# Substitutions in a minibinder against a Ysc84 actin-binding domain-containing protein

The target is a Ysc84 actin-binding domain-containing protein from Gammaproteobacteria.

Target sequence: MRMKLLLLTTLLLATPLLAFEPDTSDPMQLDAQKAILEIKKVDPGIEAFFDHSAAYAVFPSVGKGGFVVGGAYGKGLVIANGRVEGYTTLTQASVGLQLGGQKYSQFIFFKDDIALGNFKRGNLEFGATASAVAVTAGASADTSYDKGVAVFTHAAGGLMFEGSISGQKFTYEPKP

Starting binder sequence: SEIEELAKSLIYLYDNPDDEEVVEEAEEAILSMDVDEFREAMIKVSELSGKGELIINLYSFPDEVVFAIGEKLEEIFEAQ

Here is the predicted structure of the unmutated complex.
């Protein structure tokens, strides 16, 4: 009776699938990777958008708050074909009483190159919001896009983001 | 005042976003003023725009001005 310890070391996939390959010397790319992993855990339905969009923007840490004058501000990456294509900023300004600060991550998926091109030209304007609830309810990828984009937010510390993305303005700089 | 001049310049840029001289002046003013002065300027912009809504319309501003506003907002967030 031959005991076969077949050490066919099937190549253990020890590395998790990365949405993009980060430059490990760049803390923002590492933060973006962490934000992607976290939202996939809390909203598995977002995986389809990472897999099937033409490109996406990730803002790993958007600050929101202020008093009397406030808004939101964050820095992000645009990723296509598993690579960082460029850098972006998110700015929203508001007047009125705002209490408390919040940090959250934001993800923008571009259905096609037309939507991506509009974003790069600074022509993306929001009149609607998307939420993790809509994606969690099993909406198809196509029904979750509005004017070629789908937007997801995830509040840090396990809080739900409740707010408007109306009036968010973006800048874009291509990677050299 | 410098606050009132900035607010008027920002309103002017809604219709004249390609006026590079005013863009540079607005950018420099936003970056150089303190948080309290910036806060007053943005309140004035909201008043002069005739909106009454909470969201200031950034879509008509050139990118240099939007960037300067974002940097000032970050200062506000950090000052808390």
């Amino acid at each position: 009776m031959r005991m076969k310890l077949l050490l066919l070391t099937t190549l253990l996939l020890a590395t998790p699938l990365l949405a993009f390959e980060p430059d490990t010397s760049d803390p923002m790319q590492l933060d973006a990777q962490k934000a992607i992993l976290e939202i996939k855990k809390v909203d598995p339905g977002i995986e389809a958008f990472f897999d099937h969009s033409a490109a996406y923007a990730v803002f790993p840490s958007v600050g929101k708050g202020g008093f009397v004058v406030g808004g939101a501000y964050g820095k992000g990456l645009v990723i296509a074909n598993g690579r960082v294509e460029g850098y972006t900023t998110l700015t929203q300004a508001s007047v009125g009483l705002q209490l408390g600060g919040q940090k959250y991550s934001q993800f923008i998926f571009f259905k096609d190159d037309i939507a991506l091109g509009n974003f790069k030209r600074g022509n993306l304007e929001f009149g609607a919001t998307a939420s993790a609830v809509a994606v969690t309810a099993g909406a198809s990828a196509d029904t979750s896009y509005d004017k070629g984009v789908a937007v997801f937010t995830h509040a840090a510390g396990g809080l739900m983001f409740e707010g408007s993305i109306s009036g968010q303005k973006f800048t874009y700089e291509p990677k050299p | 005042s410098e606050i009132e001049e900035l607010a008027k310049s920002l309103i002017y840029l809604y219709d004249n976003p390609d006026d590079e001289e005013v863009v540079e002046e607005a950018e420099e003013a936003i970056l150089s003023m303190d948080v309290d002065e910036f806060r007053e300027a943005m309140i004035k912009v909201s008043e002069l725009s005739g909106k009454g809504e909470l969201i200031i319309n950034l879509y008509s501003f050139p990118d240099e001005v939007v960037f300067a506003i974002g940097e000032k907002l970050e200062e506000i967030f950090e000052a808390q």

Every structure and binding outcome described here is a computational prediction, not a measurement.

## Round 1: Ile43Met/Val66Gln/Glu74Trp

In the starting binder, Ile43 rests against target Val68 and Val69, Val66 against target Thr91 and Lys169, and Glu74 against target Tyr73. Replacing them brings a large predicted loss, and the starting design remains the incumbent. The variant has no reliable pose, so the loss cannot be traced to any one substitution.

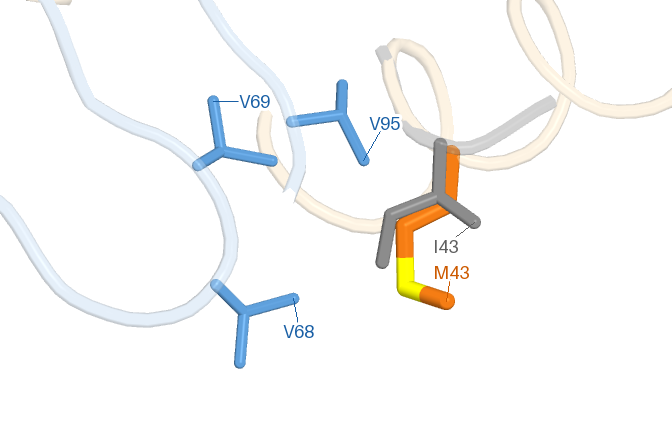
Ile43Met, overlaid on the earlier pose near Val68, Val69 and Val95, with the old side chain gray, the new one orange and target residues blue. Each close-up shows one of several predicted models, with close polar atoms joined by dashes; the discussion ignores those that don't recur across predictions.

## Round 2: Ile56Leu/Gly70Lys/Leu73Phe

Binder Ile56 pairs its backbone with target Ala93 and contacts Ala93 and Val95. The binder's Gly70 grazes target Tyr73 and Thr91, while its Leu73 lies on target Gly70 and Ala93. The predicted effect is strongly negative. No dependable pose emerges, though the added bulk at positions 70 and 73 may crowd helix 4 against the target.

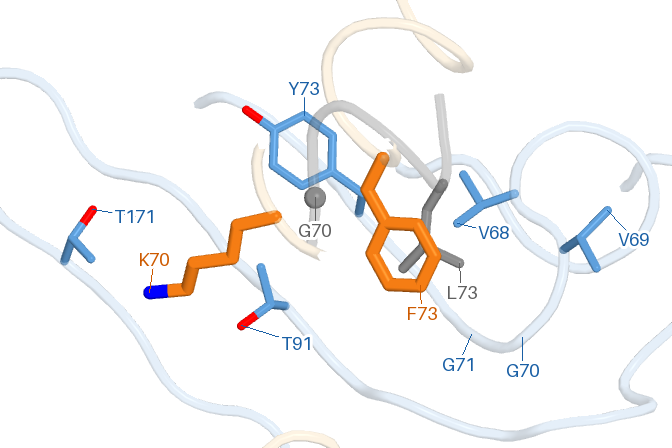
Leu73Phe and Gly70Lys with target Val69, Gly70, Gly71, Tyr73 and Thr91.

## Round 3: Ser46Asn/Glu71Asp/Glu74Met

Binder Ser46 touches target Val95, Glu71 hydrogen-bonds to target Tyr73, and Glu74 leans on the same tyrosine. The set is predicted to weaken binding greatly. Its placement on the target is uncertain. The shorter aspartate might fail to reach the tyrosine, but no contacts are available to confirm this.

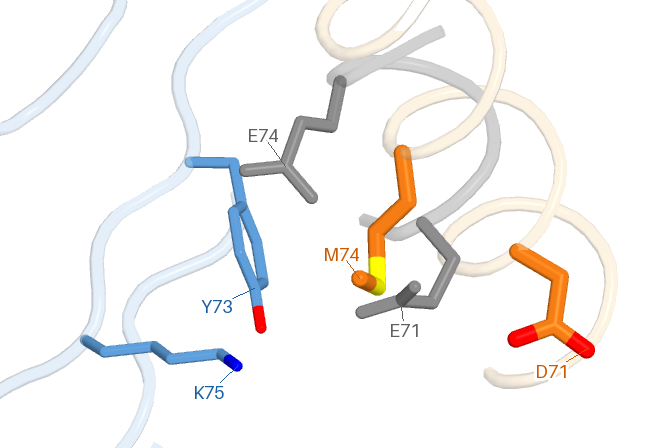
Glu74Met and Glu71Asp with target Tyr73 and Lys75.

## Round 4: Arg39Ala/Met42Leu/Ile55Gln

Binder Arg39 and Met42 both contact target Val69, and Arg39 hydrogen-bonds to the backbone of target Phe67. Binder Ile55 only brushes target residues 92–94, Ser166 and Gly167. Predicted binding is essentially unchanged, so the incumbent stays. Ala39 and Leu42 keep the Val69 contact, and Gln55 forms a hydrogen bond to the target Ser166 backbone. Either the arginine's bond matters little or the new one offsets its loss.

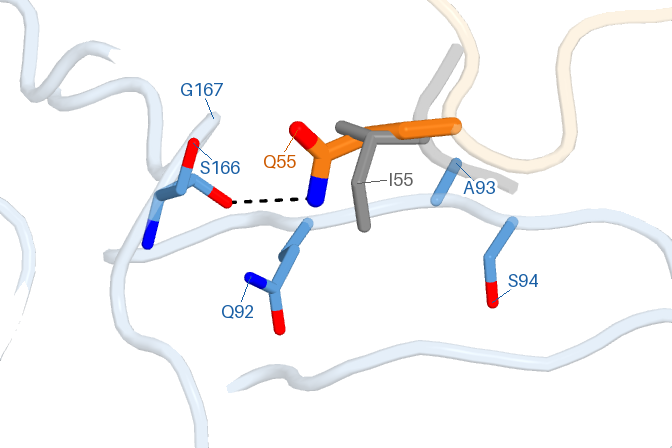
Ile55Gln with target Gln92, Ala93, Ser94, Ser166 and Gly167.

## Round 5: Leu58Phe/Tyr59Trp/Ile69Val

Binder Leu58 sits against target Thr91, Gln92, Ala93 and Lys169. Tyr59 contacts target Glu125 and residues 167–169, with hydrogen bonds to the backbone of Phe126, Gly167 and Gln168. Binder Ile69 skims target Thr91 and Ala93. A large predicted loss follows, with no trustworthy pose. Enlarging adjacent, well-engaged loop residues may disturb their fit.

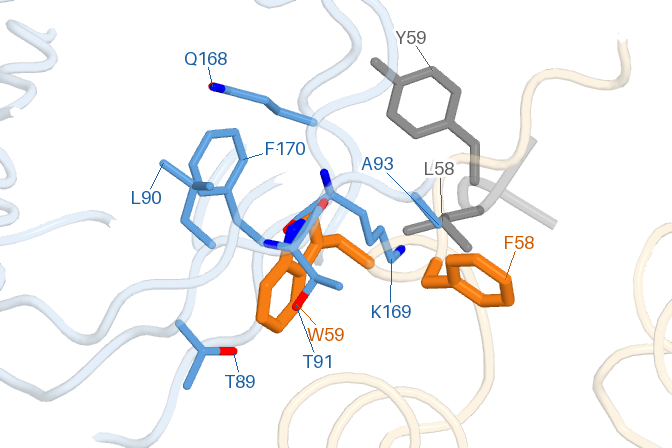
Tyr59Trp and Leu58Phe, overlaid on the earlier pose, with target Thr91, Ala93, Gln168, Lys169 and Phe170.

## Round 6: Tyr59Phe/Glu71Val/Leu73Gln

Binder Tyr59 hydrogen-bonds to target backbone, Glu71 bonds to target Tyr73, and Leu73 covers target Gly70 and Ala93. Here the predicted effect is sharply negative. The model cannot place the variant with confidence. Removing hydrogen-bonding groups at 59 and 71 and putting an amide on a nonpolar patch could each contribute.

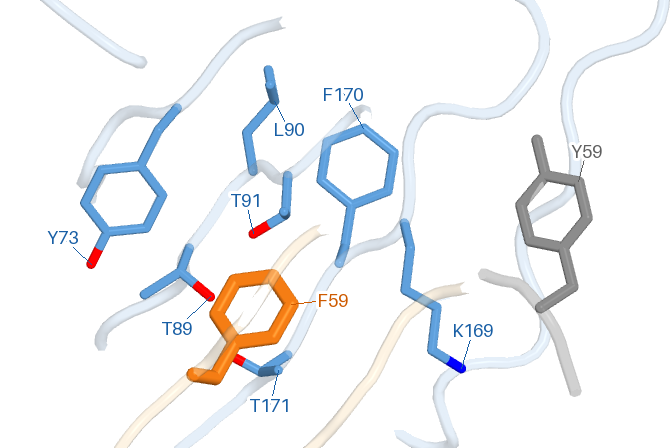
Tyr59Phe, overlaid on the earlier pose, with target Tyr73, Thr89, Thr91, Lys169 and Thr171.

## Round 7: Arg39Ala/Ser49Gln/Leu54Asn

Binder Arg39 engages target Phe67 and Val69, Ser49 has no stable target contact, and Leu54 pairs backbone to backbone with target Val95. The combination is predicted to strengthen binding and becomes the incumbent.

Asn54 keeps the backbone bond and now also packs against Val95. Ala39 still meets Val69, and Gln49 stays off the interface. Binder Val66 picks up target Thr171, while Ile43 leaves Val69. A closer fit at position 54 is a plausible cause, although no variant isolates it.

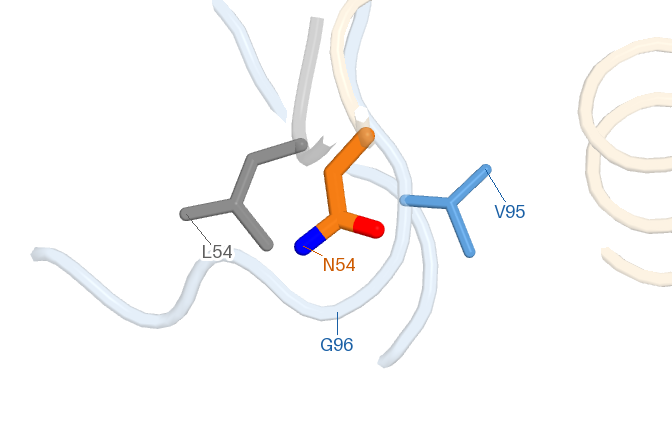
Leu54Asn with target Val95 and Gly96.

## Round 8: Tyr14Val/Ile55Glu/Phe67Ile

In the new incumbent, Tyr14 makes no steady target contact, Ile55 touches target Ser166, and Phe67 touches target Thr89. The result is a predicted gain, and all three substitutions are carried forward.

Glu55 hydrogen-bonds to the target Gly167 backbone, Ile67 contacts target Thr171, and Val14 remains off the interface. Binder Ile56 adds target Ser94, and Glu71 trades its hydrogen bond to target Tyr73 for packing. A carboxylate can accept a bond from a backbone NH, which isoleucine's side chain cannot. This may help, but the credit belongs to the set.

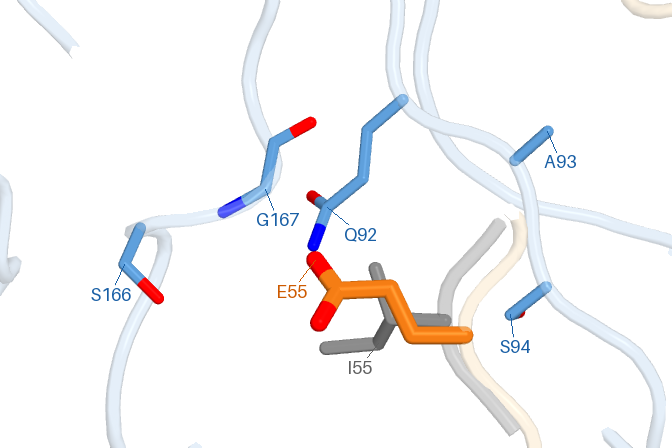
Ile55Glu with target Gln92, Ala93, Ser94, Ser166 and Gly167.

## Round 9: Asp63Val/Ile67Phe/Phe77Ala

Binder Asp63 and Ile67 both contact target Thr171, and Phe77 spreads across target Gly63 to Gly66, Gly71 and Ala72. Predicted binding weakens greatly, and the round 8 design stays. No reliable pose is found. Glycines leave flat backbone exposed for a ring to cover, so cutting Phe77 to a methyl group is a likely contributor.

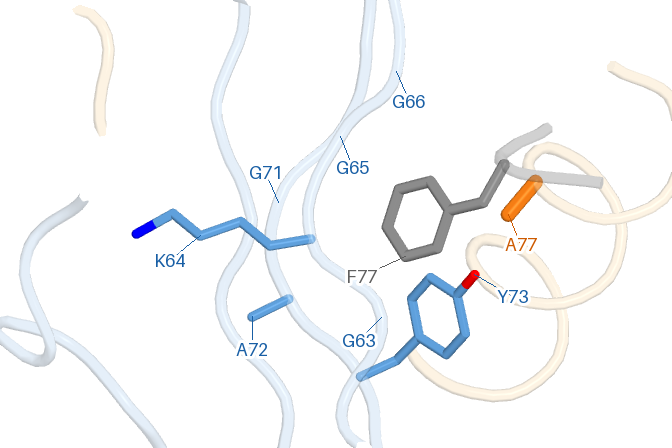
Phe77Ala with target Gly63, Lys64, Gly65, Gly66, Gly71 and Ala72.

## Round 10: Phe38Tyr/Tyr59Ile/Leu73Met

Binder Phe38 grazes target Val69, and Leu73 rests on target Gly70 and Ala93. Tyr59 now contacts target Glu125, Gly167 and Lys169, bonding to the Gly167 backbone. These substitutions produce a large predicted loss.

Tyr38 settles on Val69. Ile59 keeps Glu125 and forms a backbone bond to Lys169, but loses Gly167. Met73 extends to target Gly71, while binder Phe77 loses target Gly71 and Ala72, suggesting that the methionine displaces the ring.

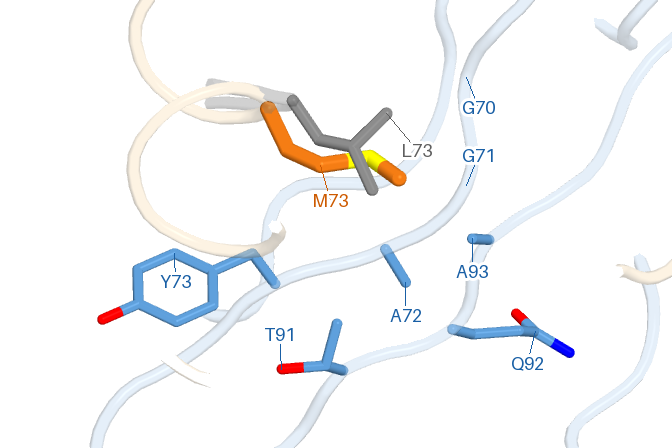
Leu73Met with target Gly70, Gly71, Ala72 and Ala93.

## Round 11: Leu73Phe/Ile76Ser/Gln80Phe

Binder Leu73 contacts target Gly70 and Ala93, Ile76 brushes target Gly66 and Val69, and Gln80 lies against Gly66 and hydrogen-bonds to its backbone. The predicted effect is strongly negative.

Phe73 adds target Val69 and Gly71, but binder Phe77 loses target Ala72. Ser76 makes no steady contact, and Phe80 keeps the packing without the hydrogen bond. The wider footprint at 73 apparently does not compensate for these changes.

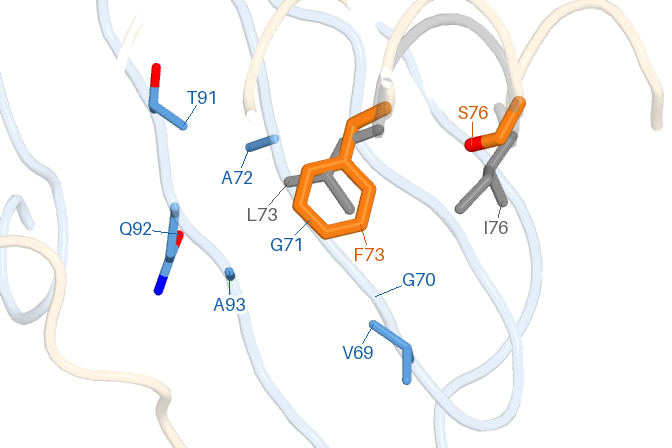
Leu73Phe and Ile76Ser with target Val69, Gly70, Gly71, Ala72 and Ala93.

## Round 12: Ile43Ala/Ile56Leu/Ile67Val

Binder Ile43 now contacts target Val95, Ile56 runs along target Ala93 to Val95, and Ile67 meets target Thr171. The variant is predicted to weaken binding. Leu56 and Val67 preserve their contacts, whereas Ala43 scarcely reaches Val95. Reduced nonpolar cover of that valine is the most visible explanation, though subtler shape changes may also count.

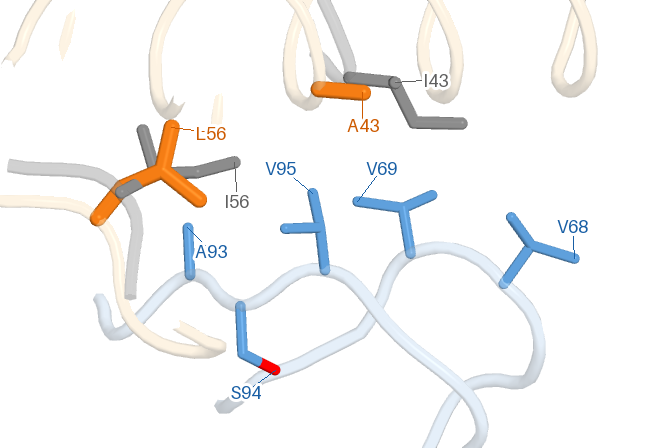
Ile56Leu and Ile43Ala with target Val68, Val69, Ala93, Ser94 and Val95.

## Round 13: Asn54Glu/Asp63Glu/Leu73Tyr

Binder Asn54 both bonds to and packs against target Val95, Asp63 touches target Thr171, and Leu73 covers target Gly70 and Ala93. The predicted loss is large.

Glu54 retains only the backbone bond, and Glu63 keeps Thr171. Tyr73 of the binder adds target Val69, Gly71 and a hydrogen bond to the Gly70 backbone. Binder Met42 loses Val69 as Ile43 gains it, so the ring may be shifting its neighbours. Lost packing at 54 could also matter.

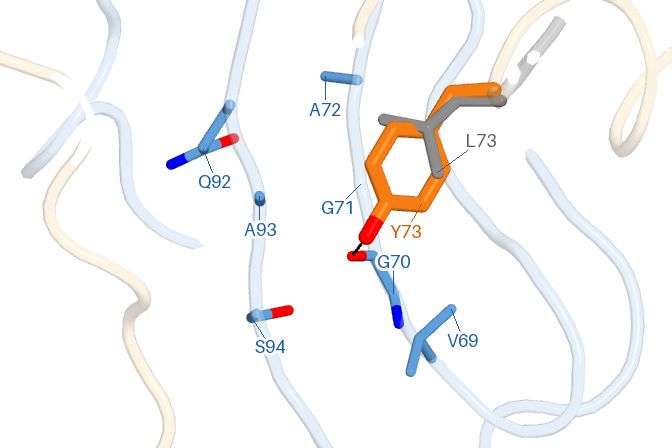
Leu73Tyr with target Val69, Gly70, Gly71, Ala72 and Ala93.

## Round 14: Leu58Ile/Ile69Thr/Leu73Ile

Binder Leu58 contacts target residues 91–93 and Lys169, Ile69 skims target Thr91 and Ala93, and Leu73 lies on target Gly70 and Ala93. The set is predicted to weaken binding substantially.

Ile58 loses Gln92 and Ala93, and Thr69 only grazes Thr91. Ile73 gains target Gly71 as binder Phe77 loses it. Isoleucine matches leucine in size but branches nearer the backbone, which suggests that shape matters at one or both sites.

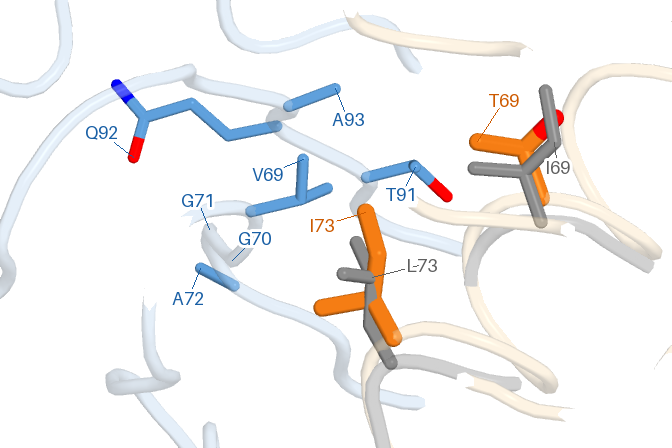
Leu73Ile and Ile69Thr with target Gly70, Gly71, Thr91, Gln92 and Ala93.

## Round 15: Ser46Thr/Tyr59Gly/Glu71Arg

Binder Ser46 lightly touches target Val95, Tyr59 engages target Glu125, Gly167 and Lys169, and Glu71 rests on target Tyr73. The predicted effect is negative.

Thr46 packs against Val95, but Gly59 keeps only a faint contact with Lys169, and Arg71 brings positive charge close to target Lys75. Lost contacts and repulsion probably outweigh the added packing. The predicted loss is milder than in other rounds altering Tyr59, so their severity may owe much to the accompanying substitutions.

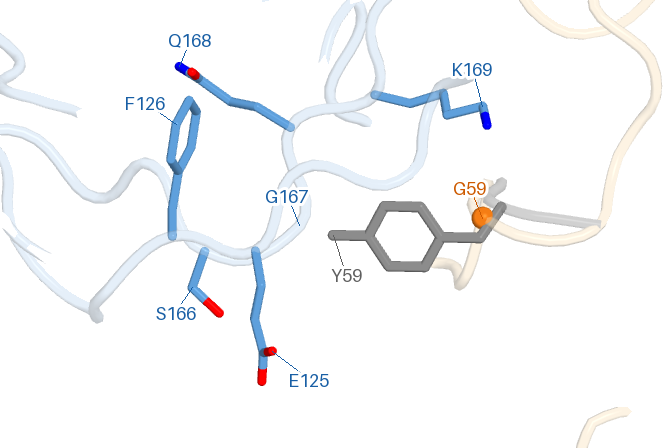
Tyr59Gly with target Glu125, Phe126, Gly167, Gln168 and Lys169.

## Round 16: Phe38Ile/Glu71Asp/Phe77Leu

Binder Phe38 grazes target Val69, Glu71 contacts target Tyr73, and Phe77 covers target residues 63–66, Gly71 and Ala72. A large predicted loss results.

Ile38 has no stable contact, Asp71 hardly reaches Tyr73, and Leu77 gives up Gly66 and Gly71. Binder Ile56 also loses target Ser94, and Ile67 loses target Thr171. The smaller side chains appear to loosen the interface broadly.

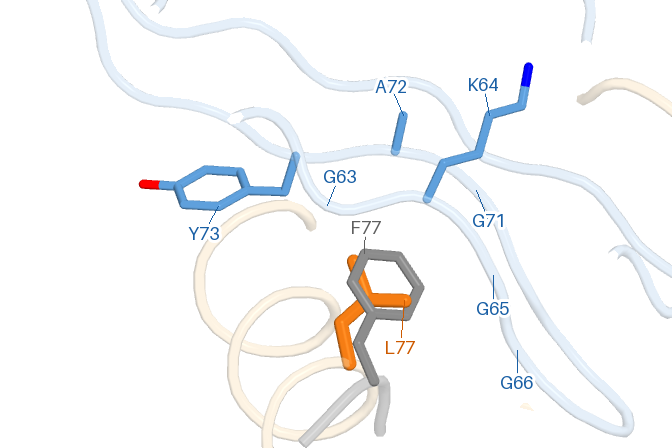
Phe77Leu with target Gly63, Lys64, Gly65, Gly66, Gly71 and Ala72.

## Final design

The best design is that of round 8, carrying Tyr14Val/Arg39Ala/Ser49Gln/Leu54Asn/Ile55Glu/Phe67Ile. It shows a large predicted gain over the start, with a confidently modelled interface.

Final binder sequence: SEIEELAKSLIYLVDNPDDEEVVEEAEEAILSMDVDEFAEAMIKVSELQGKGENEINLYSFPDEVVIAIGEKLEEIFEAQ

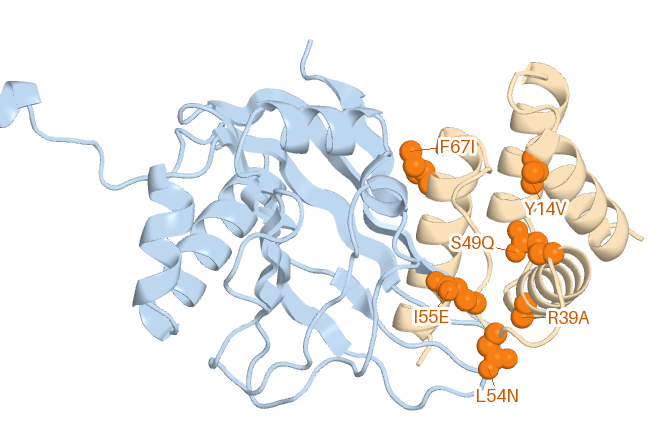
The final complex, with the target pale blue, the binder pale orange and side chains that differ from the start as orange spheres.

## What the predictions favor for this target

Because every round combines substitutions, these preferences are inferences. The predictions favor a binder loop whose backbone, at positions 54 and 56, pairs with target Val95 and Ala93. Along it they favor Asn54 against Val95, an acceptor such as Glu55 near target Gly167, and nonpolar Ile56 and Leu58 over target residues 91–95. Tyr59 supplies both packing and a hydrogen bond near Gly167.

On helix 4, they favor leucine at 73 over target Gly70 and Ala93, beside a flat Phe77 ring on the glycine-rich surface. Binder Val66 and Ile67 provide aliphatic contact with target Thr171, Glu71 reaches target Tyr73, and Gln80 bonds to target Gly66. On helix 3, nonpolar residues at 39, 42 and 43 cover target Val69 and Val95, and alanine suffices at 39.

The predictions argue against replacing binder Leu58, Tyr59 or Leu73, shrinking Phe77 or Ile43, shortening Glu71, or placing positive charge near target Lys75. Extra contacts alone are a poor guide: every modelled replacement at binder position 73 touches more of the target, yet each belongs to a variant with a large predicted loss.